User: The target is the BRCT domain of human DNA nucleotidylexotransferase: PQDIKFQDLVVFILEKKMGTTRRAFLMELARRKGFRVENELSDSVTHIVAENNSGSDVLEWLQAQKVQVSSQPELLDVSWLIECIRAGKPVEMTGKHQ

The starting antibody Fv, numbered sequentially along each chain, is: VH: QVQLQESGPGLVKPSETLSLTCTVSGFSISFNWLHWVRQAPGKGLEWLGVIRISKKTNYNTPFTSRLTISVDTSKNQFSLKLSSVTAADTAVYYCARTDFDDSFHWGQGTLVTVSS VL: EIVLTQSPDFQSVTPKEKVTITCRASQSVSSMLHWYQQKPDQSPKLLIKHASTLESGIPSRFSGSGSGTDFTLTINSLEAEDAATYYCQQNYNFPFTFGQGTKLEIK

In silico complex, binder last:
Amino acid sequence: PQDIKFQDLVVFILEKKMGTTRRAFLMELARRKGFRVENELSDSVTHIVAENNSGSDVLEWLQAQKVQVSSQPELLDVSWLIECIRAGKPVEMTGKHQ
Amino acid sequence: QVQLQESGPGLVKPSETLSLTCTVSGFSISFNWLHWVRQAPGKGLEWLGVIRISKKTNYNTPFTSRLTISVDTSKNQFSLKLSSVTAADTAVYYCARTDFDDSFHWGQGTLVTVSS
Amino acid sequence: EIVLTQSPDFQSVTPKEKVTITCRASQSVSSMLHWYQQKPDQSPKLLIKHASTLESGIPSRFSGSGSGTDFTLTINSLEAEDAATYYCQQNYNFPFTFGQGTKLEIK
């Protein structure tokens, strides 16, 4: 059983251009490291992580969804999540992640 | 510094079960997807299956009835069992892991011959 | 199942020449296509991941390109040590699959 260590971070990983197996791997690994990772987009999501998507692509995708994300989540490249996993804790977001 | 090493019998009789163990050093297997891949002599690479961090498994279609992949976290090992083997199962067997950068890291491989 | 078809199956190549190997997927794998080098009696060695990302420690003469269904591995000045069999591999969906291989020999 895995305990969530970082309750205020709610991560959603966008599958677009990533493929099902890589998304599943990253979700499982992040959860194993104590991160809260949602299967589905919800209004509690604070961080949306994507790979090979421009910021405008992610915004367009988000606007097409039925779920309103009221917290205006951070839009980040997968590199941020990978660095968090390597560190075992949330890392500071930088320009390279966006 | 991370190593994967296959071990097990090099010769298995037809109709019996091929059993291999992969011993992992340098990281905990609890944080990786763990795969088996094989290569028949003179042939290409064939993915057999994976055991995931979640402990769920995915097997390549021809092997779903014969293949079991399992893990022993206390020994930092994972295993392959392939039942009802024939000469067609003669191959070099590789264990492998997927890291967070989506890289496939391979063991050294071990030849298993299926012969009477 | 996603079938990967490599071309050519075999190529004899002069040192210092440019070599191009293609991999065609039966359906889109986005950029989830990887290239491996395998020498006789050795484990496969990762060269390129995600279509175009060079693995750490791999010489810069290797490069990859493509997305979707059509992918290319390029060796931009062949060295004698590059004689090997090359495989593409996808992990976009299960099952993971490999191309049939491309064997390169030195003339």
């Amino acid at each position: 059983p895995q305990d969530i260590k970082f309750q205020d971070l709610v991560v959603f990983i966008l599958e677009k251009k990533m493929g099902t197996t890589r998304r599943a791997f990253l979700m499982e690994l992040a959860r194993r490291k104590g991160f809260r990772v949602e299967n589905e987009l919800s209004d509690s999501v604070t961080h949306i992580v994507a790979e090979n998507n421009s910021g405008s692509d992610v915004l367009e995708w988000l606007q097409a969804q039925k779920v309103q994300v009221s917290s205006q989540p951070e839009l980040l490249d997968v590199s941020w999540l990978i660095e968090c996993i390597r560190a075992g804790k949330p890392v500071e977001m930088t320009g390279k992640h966006q | 510094q991370v190593q994967l090493q296959e071990s097990g019998p090099g010769l298995v009789k037809p109709s019996e079960t091929l059993s291999l163990t992969c011993t992992v050093s340098g990281f905990s297997i609890s944080f990786n997807w763990l795969h088996w891949v094989r290569q028949a002599p003179g042939k290409g690479l064939e993915w057999l299956g994976v055991i995931r961090i979640s402990k769920k498994t995915n097997y390549n279609t021809p092997f779903t009835s014969r293949l079991t992949i399992s893990v022993d976290t206390s020994k930092n090992q994972f295993s392959l069992k392939l039942s009802s083997v024939t000469a067609a199962d003669t191959a070099v067997y590789y264990c492998a892991r997927t890291d967070f950068d989506d890289s496939f890291h391979w063991g050294q491989g071990t030849l298993v011959t299926v012969s009477s | 199942e996603i079938v990967l078809t490599q071309s050519p199956d075999f190529q004899s190549v002069t040192p210092k020449e440019k070599v191009t190997i293609t991999c065609r997927a039966s359906q889109s794998v986005s950029s989830m296509l990887h290239w491996y080098q395998q020498k006789p009696d050795q484990s496969p060695k990762l060269l390129i991941k995600h279509a175009s990302t060079l693995e750490s420690g791999i010489p810069s003469r290797f490069s990859g390109s493509g997305s979707g269904t059509d992918f290319t591995l390029t060796i931009n000045s062949l060295e004698a040590e590059d004689a090997a069999t090359y495989y593409c591999q996808q992990n976009y969906n299960f099952p993971f699959t490999f191309g049939q291989g491309t064997k390169l020999e030195i003339k």

Expert: Every structure and binding verdict here comes from computation, not experiment.

User: The first round puts tyrosine in place of heavy-chain Trp33, a CDR-H1 residue that touches target Thr21, Ala24 and Phe25 and hydrogen-bonds to Glu28. Is this variant going to bind worse?

Expert: No, about equally in the prediction, so the reference stays. Tyrosine gives up target Thr21 and Ala24 but still bonds to Glu28 and adds a hydrogen bond to the Phe25 backbone, which may compensate.

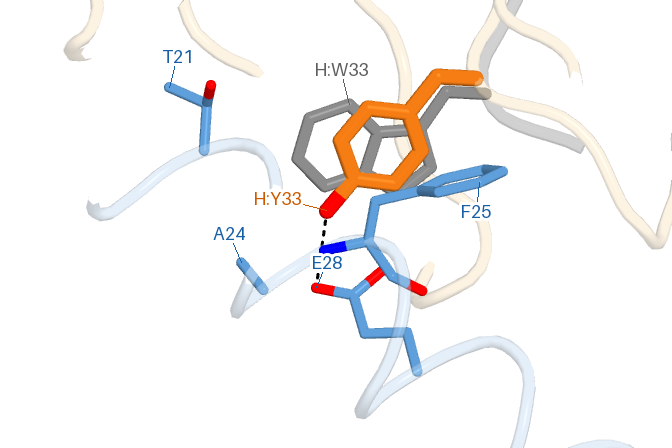
Tyrosine (orange) in place of heavy-chain Trp33 (gray), with target Thr21, Ala24, Phe25 and Glu28 in blue. Here and below, any dashes link polar atoms that lie close in one sampled model; the description keeps to bonds found in a majority of the models.

User: How does phenylalanine in place of that same heavy-chain Trp33 look for binding?

Expert: Promising: predicted binding improves, and this becomes the reference. Phenylalanine rests against target Phe25, Glu28 and Leu29 without a hydrogen bond. A compact, nonpolar ring seems to suit this helix face.

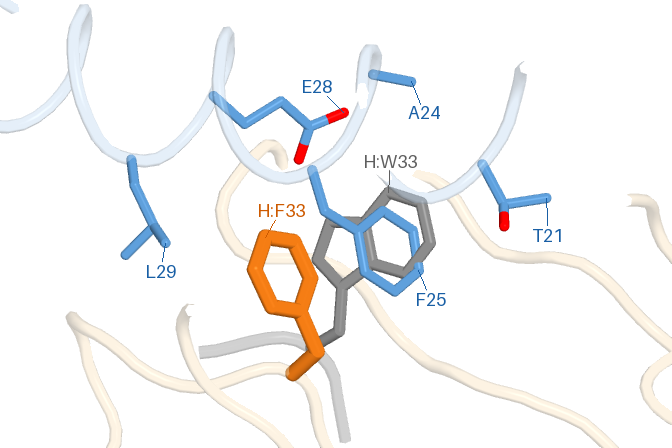
Phenylalanine in place of heavy-chain Trp33, with target Phe25, Glu28 and Leu29.

User: Heavy-chain Ser54, in CDR-H2, hydrogen-bonds to target Glu28 through both backbone and side chain. Predict the direction in which lysine in its place shifts affinity.

Expert: Downward; predicted affinity drops sharply. Lysine finds no lasting contact, and neighboring heavy-chain Ile53 also loses its backbone bond to target Glu28. Despite its complementary charge, lysine probably cannot hold that carboxylate as a short hydroxyl does.

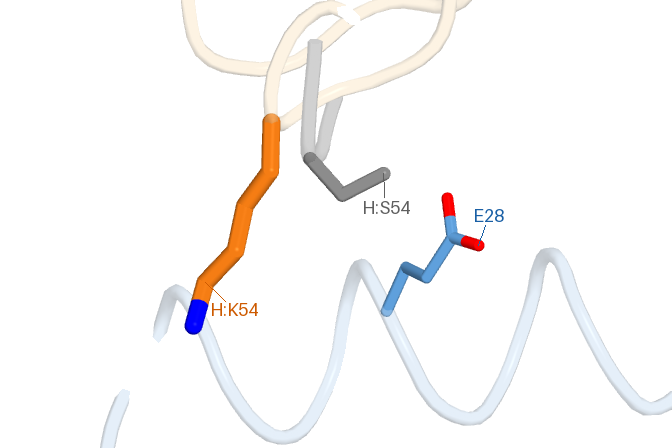
Lysine in place of heavy-chain Ser54, with target Glu28.

User: Heavy-chain Ile53 makes that backbone bond and leans on target Leu29 and Arg32. Could proline in its place cost the binder some grip?

Expert: Yes, the modelled grip loosens. Proline touches target Glu28 and Arg32, and its backbone bond goes to Arg32 instead. It has no amide hydrogen to offer Glu28, a likely cause of the loss.

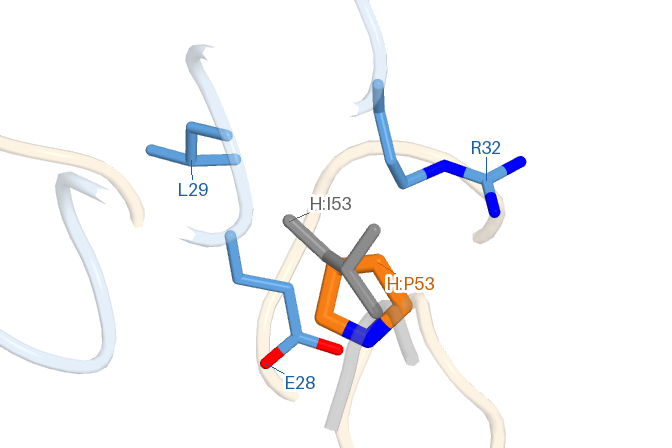
Proline in place of heavy-chain Ile53, with target Glu28, Leu29 and Arg32.

User: In CDR-L3, the backbone of light-chain Asn91 hydrogen-bonds to target Thr21. Is a variant with serine in its place going to bind worse?

Expert: Yes, worse, by prediction. The bond survives, so local contacts don't explain the drop, although heavy-chain Arg52 and light-chain Phe94 both come away from target Phe25.

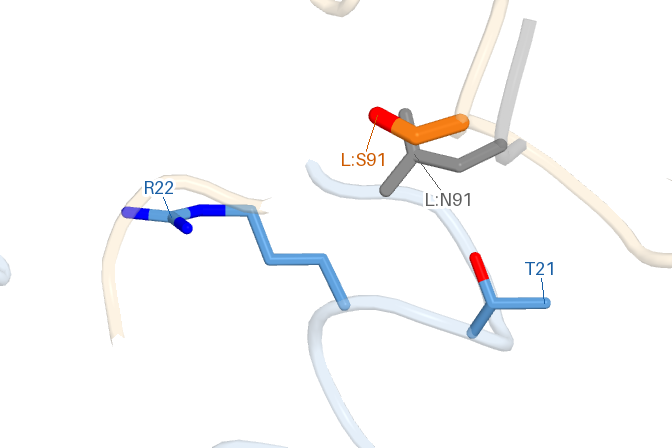
Serine in place of light-chain Asn91, with target Thr21 and Arg22.

User: Heavy-chain Arg52 touches target Phe25 and forms a salt bridge with Glu28, while light-chain His50 only grazes target Arg22. How does phenylalanine in place of Arg52, with aspartate in place of His50, look?

Expert: Poor; computed binding deteriorates. The new ring meets target Ala24, Phe25 and Glu28, while the aspartate finds no stable partner. The missing salt bridge may matter, but the two mutations' effects cannot be separated.

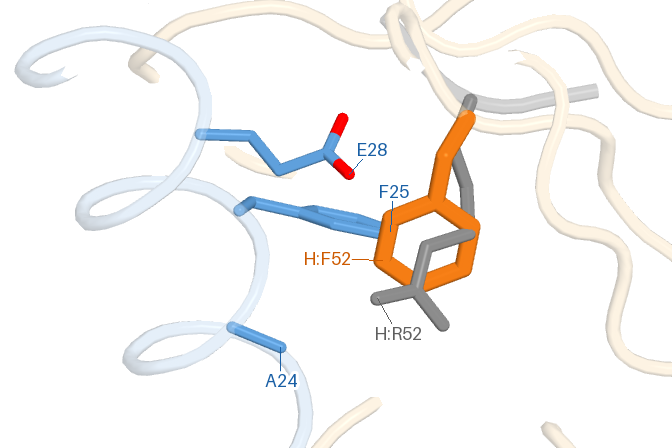
Phenylalanine in place of heavy-chain Arg52, with target Ala24, Phe25 and Glu28.

User: Heavy-chain Phe100, in CDR-H3, lies against target Ile82 and Arg86, and its backbone bonds to Arg22. Which way does affinity shift with prolines in place of both Phe100 and heavy-chain Ile53, the partner of target Glu28?

Expert: Downward; affinity is expected to fall steeply. Heavy-chain Pro100 keeps the backbone bond and touches target Leu29 and Ile82, while heavy-chain Pro53 again trades its bond to target Glu28 for one to Arg32. Constraining two loops may compound the damage.

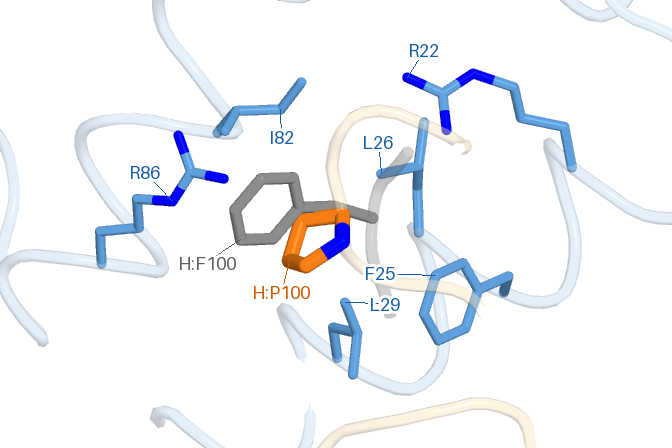
Proline in place of heavy-chain Phe100, with target Arg22, Leu29, Ile82 and Arg86.

User: Heavy-chain Asp102, also in CDR-H3, forms a salt bridge with target Arg22. Could serine in its place cost some grip?

Expert: Yes, the predicted grip loosens. Serine hydrogen-bonds to target Arg22, but a neutral hydroxyl is probably a weaker partner for arginine than a carboxylate.

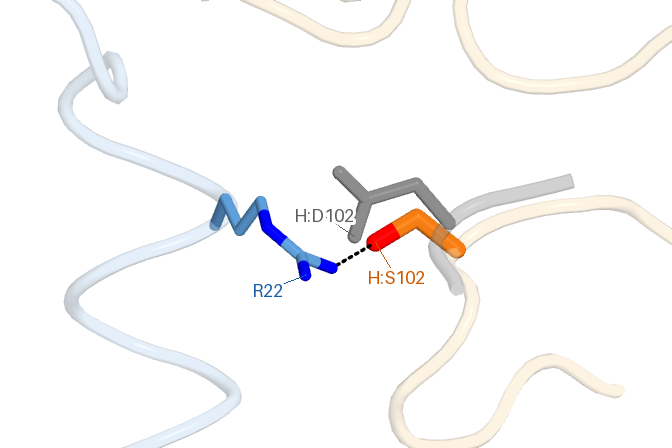
Serine in place of heavy-chain Asp102, with target Arg22.

User: Light-chain Met32, in CDR-L1, nestles against target Met18 and Arg22. Is a variant with threonine in its place going to bind worse?

Expert: Yes, it is modelled as worse. Threonine hydrogen-bonds to the backbone of target Met18 but loses both packing contacts, presumably because it lacks methionine's flexible reach.

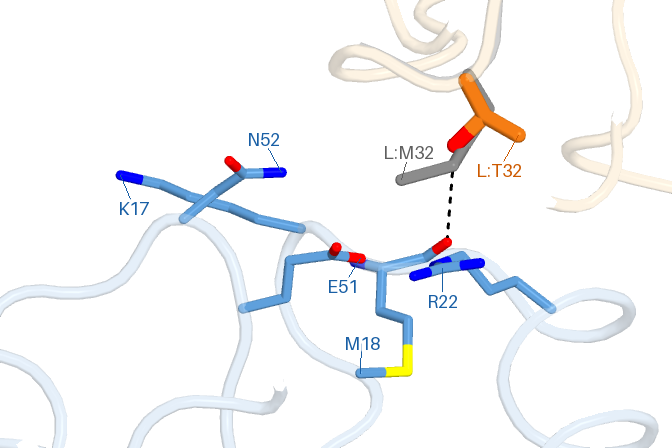
Threonine in place of light-chain Met32, with target Lys17, Met18 and Arg22.

User: Heavy-chain Ser30, in CDR-H1, just brushes target Arg32. How does aspartate in its place look for binding?

Expert: Promising: computed binding improves, and the reference now carries heavy-chain Asp30 alongside Phe33. The aspartate settles against target Arg32 and forms a salt bridge. Turning a marginal contact into a charge pair likely explains the gain.

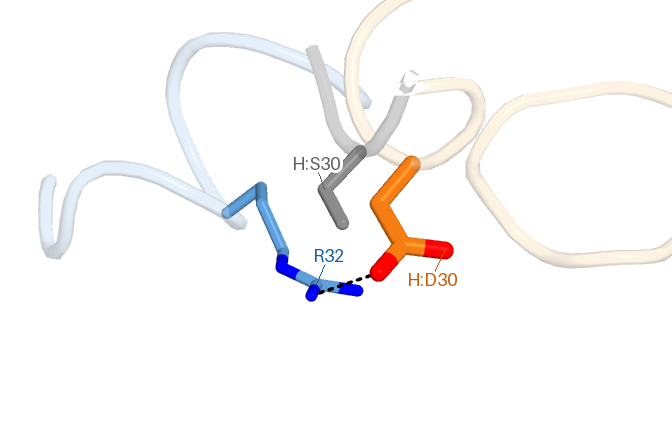
Aspartate in place of heavy-chain Ser30, with target Arg32.

User: On this reference, predict how affinity shifts with serine in place of light-chain Asn91, which now bonds to target Thr21 through both side chain and backbone.

Expert: In neither direction; predicted affinity is about unchanged, and the reference stays. Serine keeps the backbone bond, and light-chain Asn93 gains one to the backbone of target Thr20. The mutation's earlier cost apparently depends on the surrounding design.

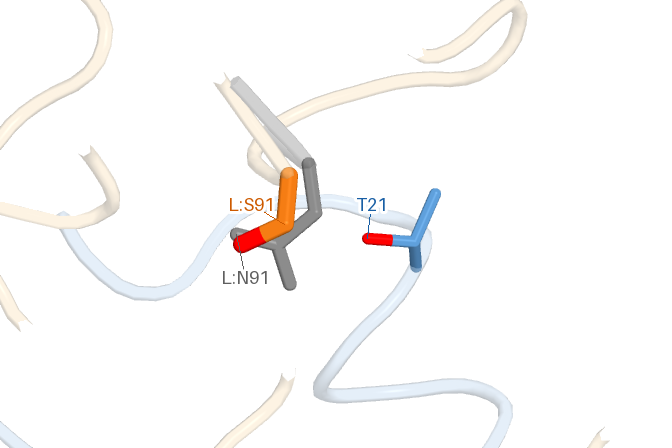
Serine in place of light-chain Asn91, with target Thr21.

User: Heavy-chain Ile53 now contacts target Phe25, Glu28, Leu29 and Arg32, still bonding to Glu28. Could proline in its place cost grip here?

Expert: Yes, the modelled grip loosens greatly. Proline holds only target Arg32, and heavy-chain Asp30 loses its salt bridge. The disturbance seems to spread into CDR-H1, which may explain the larger penalty on this reference.

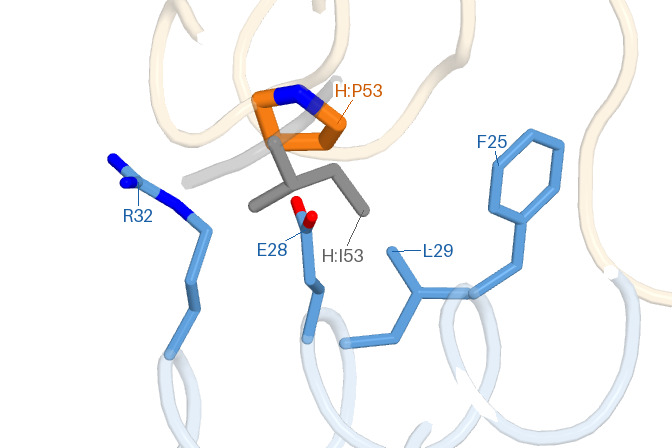
Proline in place of heavy-chain Ile53, with target Phe25, Glu28, Leu29 and Arg32.

User: Light-chain Phe96, in CDR-L3, sits against target Thr21. Is a variant with threonine in its place going to bind worse?

Expert: Probably worse, though the prediction is uncertain. Threonine makes no consistent contact with the target and may be too short to fill the ring's space.

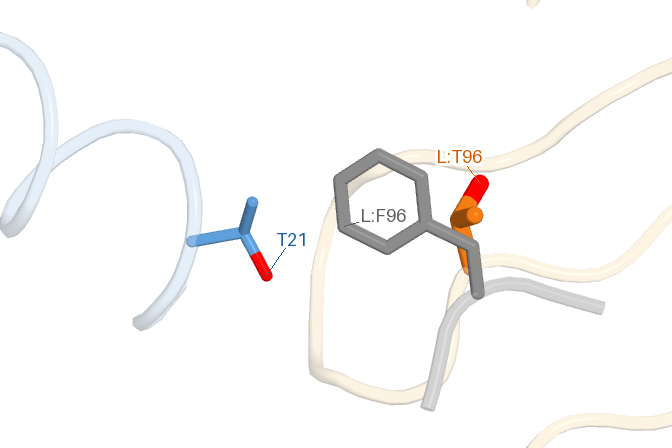
Threonine in place of light-chain Phe96, with target Thr21.

User: Heavy-chain Phe33 currently covers target Ala24, Phe25 and Glu28. How does methionine in its place look?

Expert: Poor; predicted binding deteriorates. Methionine reaches only target Phe25. Hydrophobicity alone seems insufficient, and a flat, rigid ring probably fits this helix better.

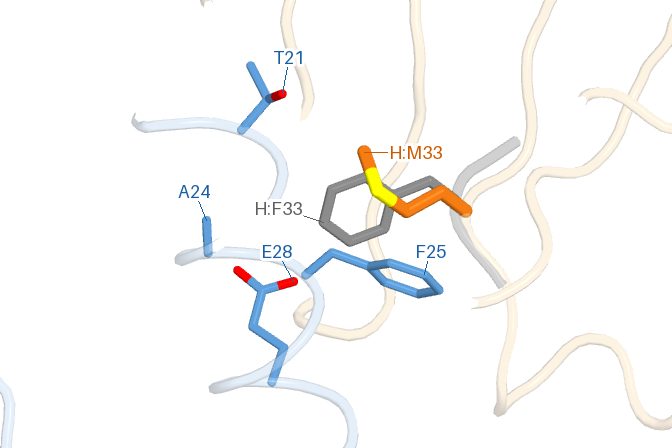
Methionine in place of heavy-chain Phe33, with target Ala24, Phe25 and Glu28.

User: Heavy-chain Ser54 still hydrogen-bonds to target Glu28. Predict the direction in which lysine in its place shifts this reference's affinity.

Expert: Downward; computed affinity again falls a long way. Lysine has no settled partner, which supports the idea that serine's close fit to target Glu28 matters more than opposite charge.

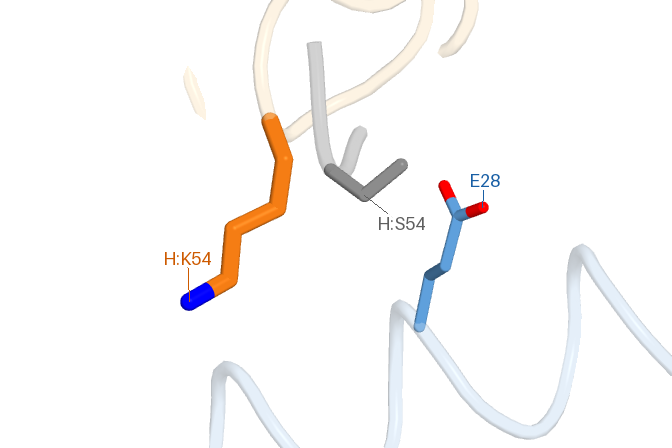
Lysine in place of heavy-chain Ser54, with target Glu28.

User: Heavy-chain Phe100 now touches target Phe25, Leu26, Leu29, Ile82, Ile85 and Arg86, and light-chain Asn93 hydrogen-bonds to target Thr20. Could proline in place of Phe100, with tyrosine in place of Asn93, cost some grip?

Expert: Yes, the grip is expected to loosen. Of that patch, proline retains only target Phe25 and Leu29, while tyrosine touches target Thr20 without the hydrogen bond. Either loss could contribute.

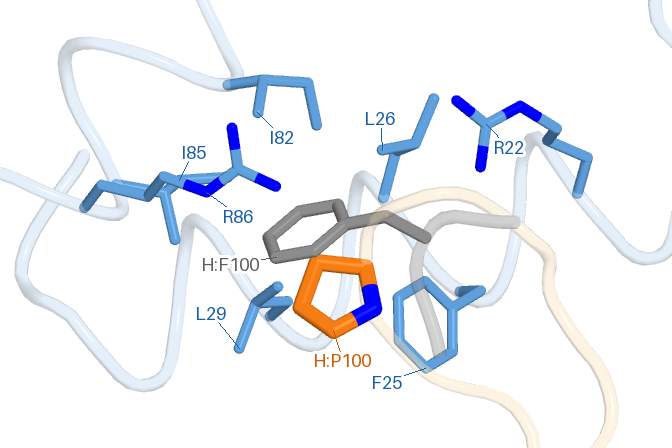
Proline in place of heavy-chain Phe100, with target Phe25, Leu26, Leu29, Ile82 and Ile85.

User: Is a variant with only proline in place of heavy-chain Phe100, on that same patch, going to bind worse?

Expert: Yes, worse in the prediction, so proline is harmful even without the light-chain mutation. Its backbone still bonds to target Arg22, but its packing shrinks and heavy-chain Asp102 loses its salt bridge to that arginine. Proline may be reshaping CDR-H3.

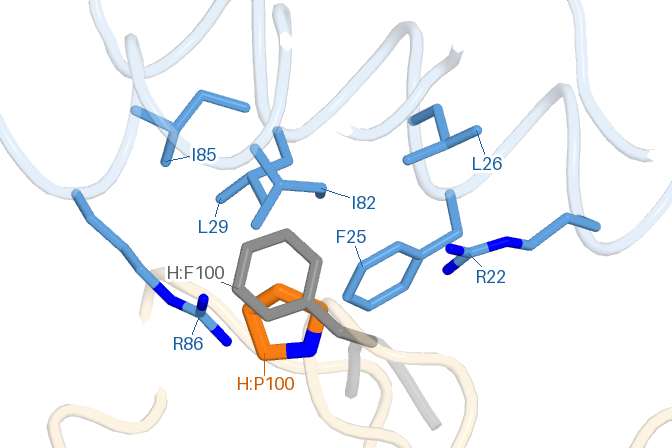
Proline in place of heavy-chain Phe100, with target Arg22, Phe25, Leu29 and Arg86.

User: Heavy-chain Phe31 rests on target Leu29 and Arg32, and heavy-chain Asp102 pairs with target Arg22. How does aspartate in place of Phe31, with serine in place of Asp102, look?

Expert: Mildly promising: predicted binding improves slightly, and both mutations enter the reference. Heavy-chain Asp31 keeps target Leu29 and forms salt bridges with Arg32 and Lys33, while heavy-chain Ser102 hydrogen-bonds to target Arg22. The serine alone hurt an earlier reference, so the new bridges may outweigh its cost, but no round isolates the aspartate.

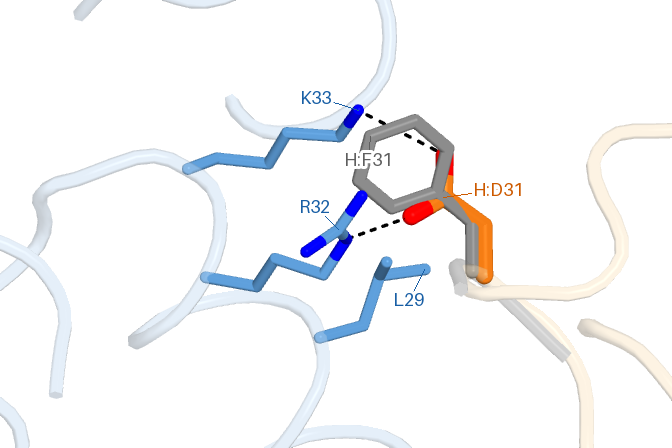
Aspartate in place of heavy-chain Phe31, with target Leu29, Arg32 and Lys33.

User: Heavy-chain Phe100 still spans the patch around target Phe25 and Ile82. Predict the direction in which alanine in its place shifts affinity.

Expert: Downward, though predicted affinity drops only slightly. Alanine keeps the backbone bond to target Arg22 and otherwise touches only Ile82. Losing so much packing so cheaply suggests that proline's larger penalty comes partly from backbone constraint.

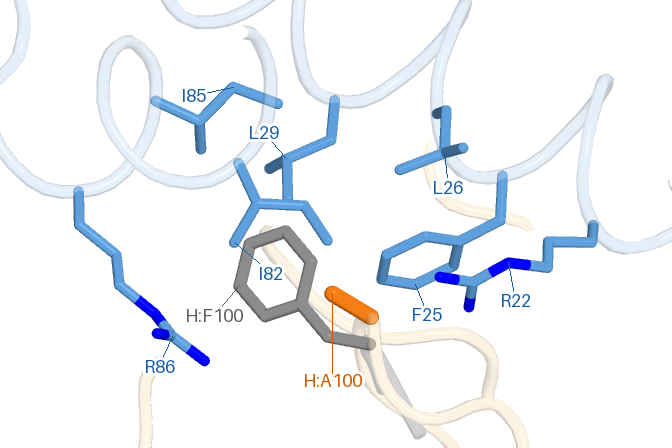
Alanine in place of heavy-chain Phe100, with target Arg22, Phe25, Leu29 and Ile82.

User: Which design comes out best overall?

Expert: The current reference, whose heavy chain has aspartate in place of both Ser30 and Phe31, phenylalanine in place of Trp33 and serine in place of Asp102. Its interface is confidently modelled, and it is predicted to bind far better than the start.

Its sequence is: VH: QVQLQESGPGLVKPSETLSLTCTVSGFSIDDNFLHWVRQAPGKGLEWLGVIRISKKTNYNTPFTSRLTISVDTSKNQFSLKLSSVTAADTAVYYCARTDFDSSFHWGQGTLVTVSS VL: EIVLTQSPDFQSVTPKEKVTITCRASQSVSSMLHWYQQKPDQSPKLLIKHASTLESGIPSRFSGSGSGTDFTLTINSLEAEDAATYYCQQNYNFPFTFGQGTKLEIK

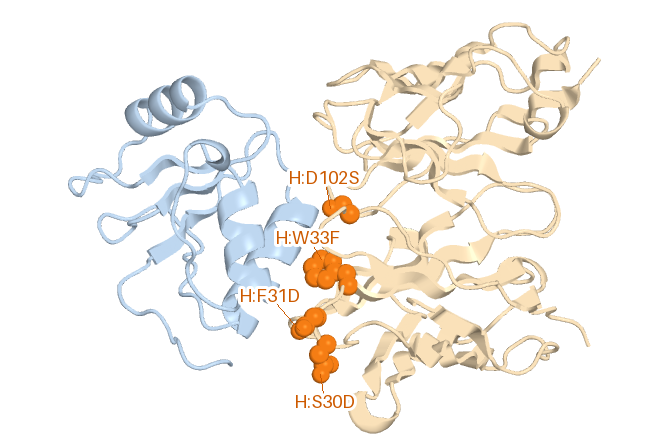
The final complex, with the target pale blue, the binder pale orange and side chains that differ from the start as orange spheres.

User: What does this target want from a binder?

Expert: The predictions favor a close match to the target helix bearing Phe25, Glu28, Arg32 and Lys33. Its basic end suits aspartate at heavy-chain position 30, and possibly 31, while its face suits phenylalanine at heavy-chain 33 over tryptophan, tyrosine or methionine. Target Glu28 is best held by heavy-chain Arg52, the backbone of Ile53 and the small hydroxyl of Ser54.

Elsewhere, they modestly favor a ring at heavy-chain 100 for the target's hydrophobic patch. Target Arg22 prefers aspartate at heavy-chain 102 when that position changes alone, even though the best design carries serine. Around target Met18 and Thr21, they favor the long light-chain Met32 and probably the bulky Phe96, and serine offers no gain over light-chain Asn91.

Above all, the predictions argue against lysine at heavy-chain 54 and proline at heavy-chain 53, and less strongly against proline at heavy-chain 100.